Side-chain changes in a minibinder against a serine hydrolase

The target is a serine hydrolase from a Calditrichota bacterium.

Target sequence: MDSIVEYAGQNNSAALLVLHRGRIALEKYWEGHSAQSTTNAMSMAKTVLALLVGVAIEDGFIDSEADPVAKYIPEWAGDARADITIKDMLQMSSGLRVYADQNDPFSDLVQIYLGTDAAATALKVPQVQPPGGGFFYNNVNTQVLGVLLERATGQPFAEYLSHKIWQPIGAGDAAYWLDREGGMAKTFCCFFATARDWLRLGQMMLDRGRVGEQQVIPESWLQKMLTPTPFEPDYGLHVWLAYSEDGRRKKHRSEPFIARDMFYLDGADIQRVYVIPSYELVIVRVGNDVPGMWDDAFVPNTLIRGTVKERMKGKG

Starting binder sequence: SEEIYKEYSKKLSDIIKIVMDKFDRSLPEKERYKLGELYDKYLEEFKKLLPEEYEKIFNNGEKKLKII

Nothing here has been measured: the structures and all effects on binding are a model's predictions.

Step 1 makes three mutations in the starting binder: Leu12→Tyr, Phe23→Ser and Arg32→Tyr. Leu12, in helix 1, rests on target Pro105 and Phe106, and the loop residue Phe23 grazes target Asn40, Gln271, Gly287 and Asn288. Arg32, in helix 2, lies against target Trp177 and hydrogen-bonds to the backbone of target Leu178. The variant is predicted to bind far worse. The model cannot place it reliably, so contacts cannot show which mutation is responsible. The starting design remains the parent, the design on which the next variant is built.

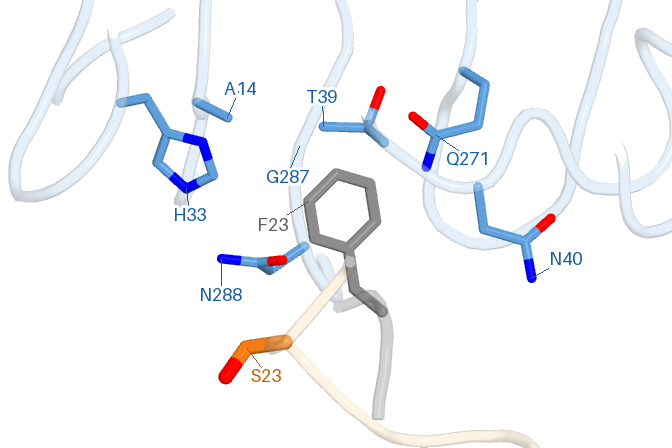
Phe23→Ser near target Asn40, Gln271, Gly287 and Asn288, with the old side chain in gray, the new one in orange and target residues in blue. In every panel, a dashed line is a polar contact in that particular model; the text goes by what most predictions agree on, which may be fewer bonds.

Step 2 is Phe58→Leu in binder helix 3, where the phenylalanine touches target Arg97 and hydrogen-bonds to it through its own backbone. Predicted affinity is higher. Leucine lacks that hydrogen bond but meets both Arg97 and Tyr99 of the target. Elsewhere, binder Tyr5 gains contact with target Phe106, and binder Tyr54 forms a hydrogen bond to target Gln111. The smaller side chain may let the helix settle more snugly. This variant becomes the parent.

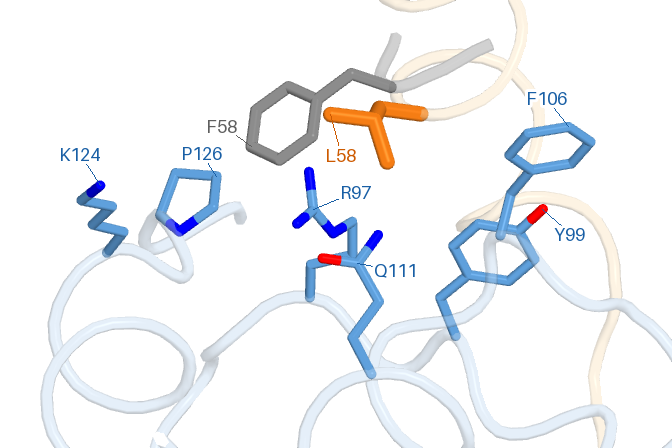
Phe58→Leu with target Arg97, Tyr99, Phe106 and Gln111.

Step 3, Lys66→Val, alters a binder loop residue that has no lasting contact with the target. The mutation is predicted to be harmless, though no help. Valine finds no partner either, which probably explains the indifference, and the parent is kept.

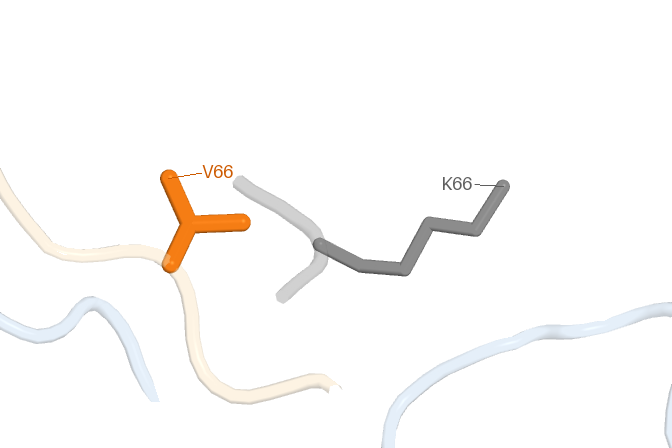
Lys66→Val, with the old binder overlaid on the new pose and no target residue near enough to draw.

In step 4, Tyr5→Ile replaces a helix 1 side chain that leans on target Phe106. Predicted affinity is about the same. Isoleucine does not maintain the contact, suggesting that this particular touch on Phe106 contributes little. The parent retains Tyr5.

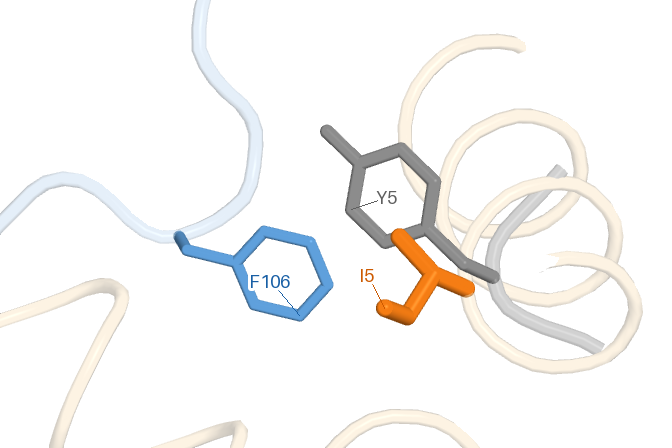
Tyr5→Ile beside target Phe106.

Step 5 makes Arg32→Val alone. Besides contacting target Trp177 and the Leu178 backbone, this binder arginine sits close to another positive charge, target Lys186. The mutation is predicted to weaken binding. Valine makes no persistent contact, and binder Tyr33 loses its contact with target Asp179. Arginine's reach and hydrogen bonding seem to be worth more than any repulsion costs, and a short, branched side chain supplies neither. Arg32 stays.

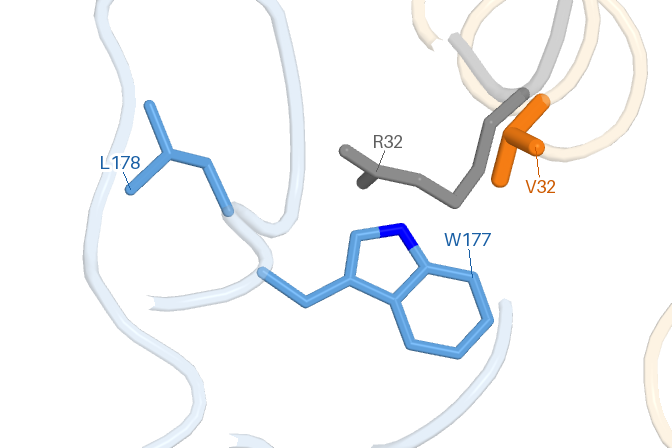
Arg32→Val with target Trp177 and Leu178.

Step 6 introduces Phe46→Met in binder helix 2, where the ring lies against target Phe106. This variant is predicted to bind worse and is set aside. Methionine still reaches Phe106, but contacts shift elsewhere. Binder Val19, Met20 and Lys22 pick up target Tyr113, Gln102 and Asn40, respectively, while binder Tyr54, Ile57 and Leu58 let go of target Gln111, Tyr99 and Arg97. A rigid ring at position 46 may hold helix 3 in place better than a flexible chain does.

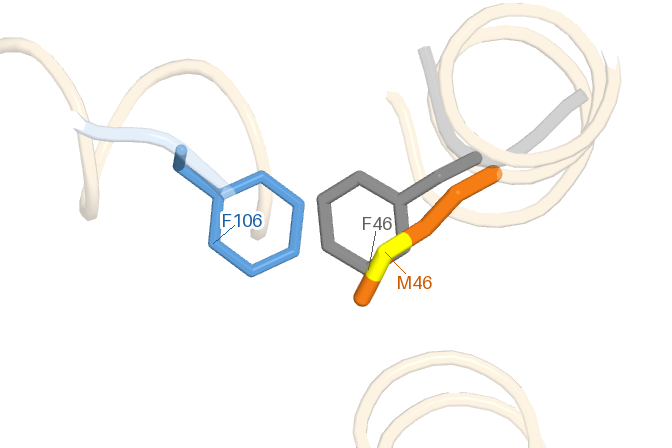
Phe46→Met beside target Phe106.

Step 7 combines three binder loop mutations: Phe23→Ser, Arg25→Gly and Lys66→Gly. In the parent, Phe23 sits against target Thr39, Gly287 and Asn288, while the other two have no stable partner. By the model, the combination is more likely to bind. The backbone of Ser23 hydrogen-bonds to target Asn40, Gly25 brushes target Trp177 and Phe192, and Gly66 remains unengaged. Smaller residues may let the loop after helix 1 bring its backbone to the surface, although no single mutation can be credited. All three pass into the new parent.

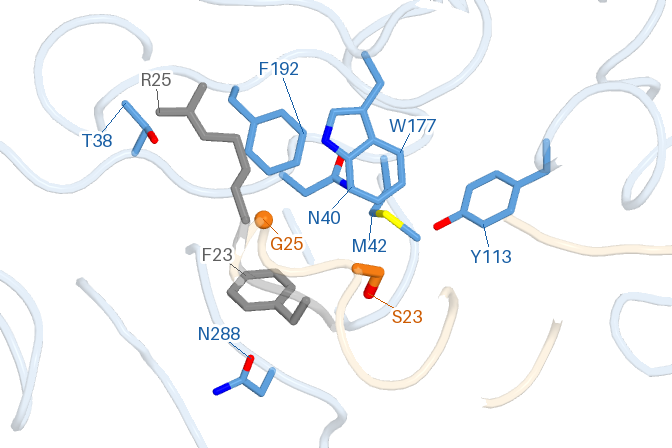
Phe23→Ser and Arg25→Gly with target Asn40, Trp177, Phe192 and Asn288.

Step 8 is Ile67→Phe, in the binder's tail, where isoleucine has no regular contact with the target. The mutation is predicted to be harmful. The new ring finds no partner either. Binder Val19 and Lys64 gain contacts with target Tyr113 and Ala100, while binder Met20, Tyr39 and Ile57 lose theirs with target Tyr113, Gly115 and Tyr99. The local contacts do not explain these distant shifts or the outcome. The parent is unchanged.

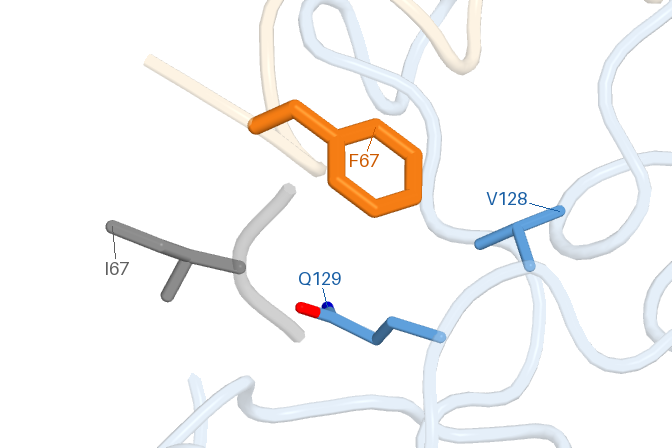
Ile67→Phe near target Val128 and Gln129, with the old binder overlaid on the new pose.

In step 9, Leu65→Asp puts a negative charge at a binder loop position that only skims target Val98 and Ala100. Predicted binding hardly moves, and the mutation is not carried forward. The aspartate does form a salt bridge with target Arg248. On a flexible loop, such a pair may barely repay the cost of shedding water and restraining the chain.

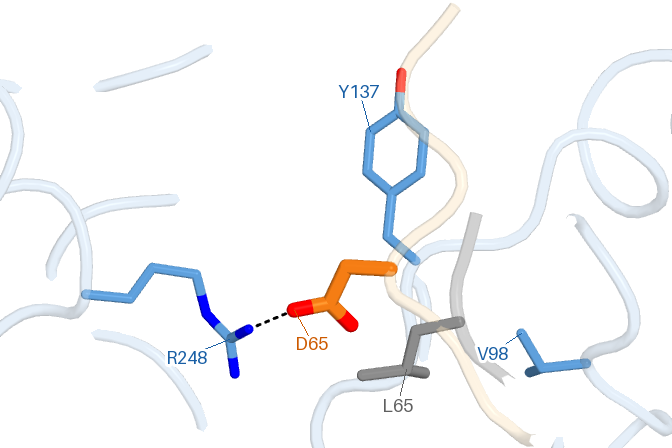
Leu65→Asp with target Val98, Tyr137 and Arg248.

Step 10 makes Ser9→Asn in binder helix 1, at a position in light contact with target Pro105 and Phe106. The variant is predicted to bind about as well as the parent. Asparagine touches the same pair just as lightly, so a somewhat larger polar group apparently offers these nonpolar residues nothing new. Ser9 is retained.

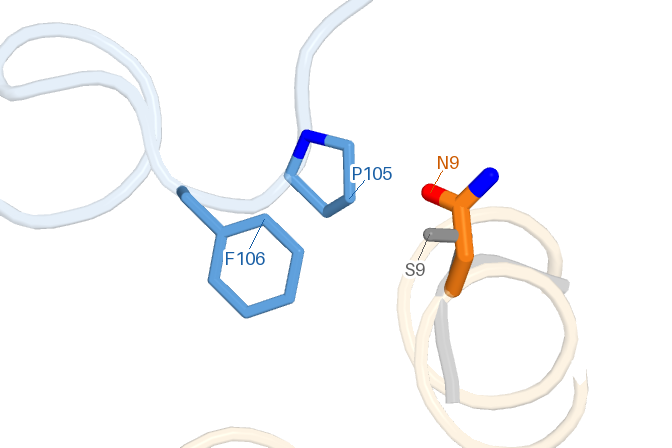
Ser9→Asn beside target Pro105 and Phe106.

Step 11 brings together Arg32→Tyr, Ile57→Phe and Ile68→Val. Binder Arg32 engages target Trp177 and Leu178 as before, Ile57 in helix 3 rests on target Tyr99 and Phe106, and the terminal Ile68 has no settled contact. Predicted affinity is much lower, and the parent stands. Yet Tyr32 lies against target Trp177 and Lys186 and hydrogen-bonds to Lys186 and the Tyr113 backbone, while Phe57 adds target Asp104 and Ser107. Among the losses are the bond to target Leu178 and the contacts of binder Tyr33 and Leu58 with target Asp179 and Tyr99. The new rings may displace well-fitted neighbors, but the effects of the three mutations cannot be separated.

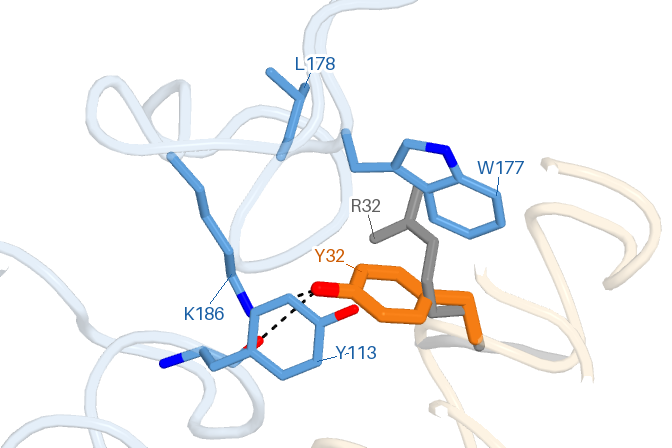
Arg32→Tyr with target Tyr113, Trp177, Leu178 and Lys186.

Step 12 is Ile16→Leu in binder helix 1, where isoleucine meets target Pro105, Val110 and Leu114. The mutation is predicted to strengthen binding. Leucine keeps target Val110 and Leu114 and trades Pro105 for Asn103 and Tyr113, and binder Val19 also gains target Tyr113. Since the two side chains are the same size, the benefit probably comes from shape, perhaps aided by leucine's greater preference for helices. The variant becomes the parent.

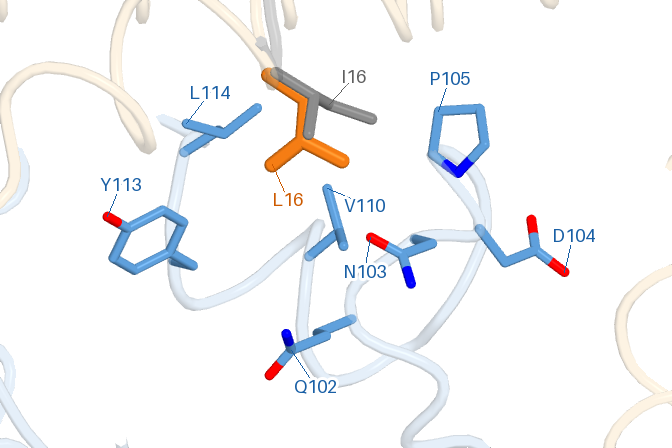
Ile16→Leu among target Asn103, Pro105, Val110, Tyr113 and Leu114.

In step 13, Phe46→Tyr adds a hydroxyl to the binder ring that contacts target Phe106. The change is predicted to be neutral, so the parent keeps Phe46. Tyrosine preserves the contact, though binder Glu62 loses touch with target Arg97. Taken with the methionine variant, this suggests that the aromatic ring is what matters here.

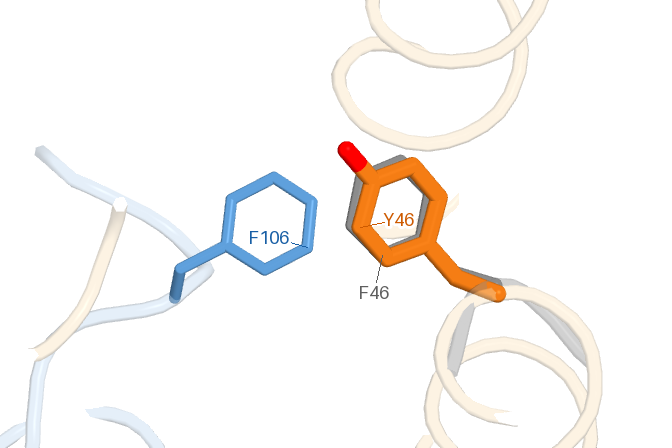
Phe46→Tyr beside target Phe106.

Step 14 combines Arg32→Ile, Asp40→Pro and Ile57→Trp. Binder Asp40, in helix 2, lies against target Gly115 and Thr116 and hydrogen-bonds to both the backbone and side chain of Thr116. Binder Arg32 contacts target Trp177 and Leu178, and Ile57 contacts target Tyr99 and Phe106. By the model, this variant is far less likely to bind, and it is dropped. No dependable bound structure emerges, so any explanation is conjecture: proline may disrupt the helix, isoleucine cannot make arginine's side-chain hydrogen bond, and tryptophan may be too bulky.

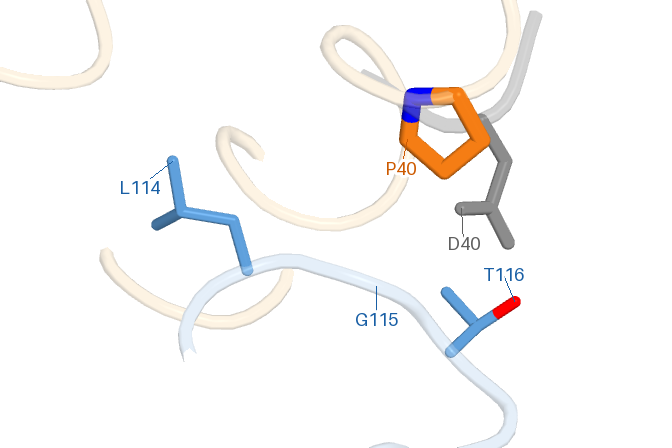
Asp40→Pro with target Leu114, Gly115 and Thr116.

The best design of the series is the parent from step 12, which carries Ile16→Leu, Phe23→Ser, Arg25→Gly, Phe58→Leu and Lys66→Gly. It is predicted to bind far better than the starting design, and its interface is modelled with confidence.

Final binder sequence: SEEIYKEYSKKLSDILKIVMDKSDGSLPEKERYKLGELYDKYLEEFKKLLPEEYEKILNNGEKKLGII

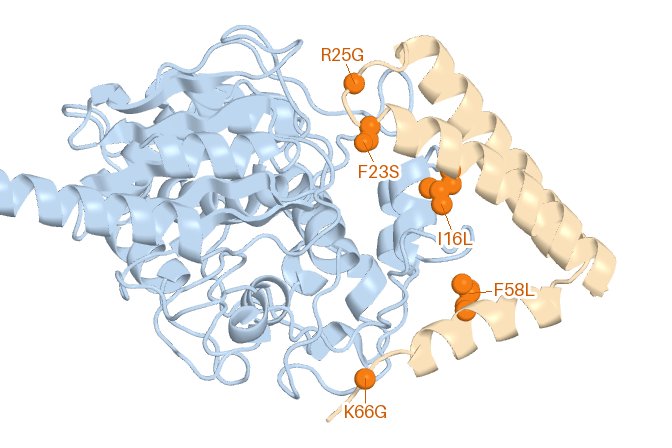
The final complex, with the target in pale blue, the binder in pale orange and side chains that differ from the start as orange spheres.

The predictions favor a binder that covers the target's nonpolar patch of Pro105, Phe106, Val110, Tyr113 and Leu114 with closely fitting hydrophobic side chains. Binder Leu12, Leu16, Val19, Tyr39, Leu43 and Phe46 do this work, with leucine preferred to isoleucine at 16 and an aromatic ring to methionine at 46. Alongside, aliphatic residues at binder positions 57 and 58 cover target Tyr99 and Arg97, with leucine preferred to phenylalanine at 58.

The favored polar contacts run from binder Arg32 to the target Leu178 backbone, from Asp40 to target Thr116, from Tyr39 to the target Pro105 backbone and from Tyr54 to target Gln111. Binder Tyr33 lies along the target loop from Leu178 to Glu181. Small residues at binder positions 23, 25 and 66 are favored as a set, with the Ser23 backbone reaching target Asn40. The predictions argue against shortening Arg32 to valine or placing phenylalanine at 67. Less certainly, because these occur only in combinations, they also disfavor large rings at 12, 32 and 57 and proline at 40. An added salt bridge from the binder's tail brings no predicted gain.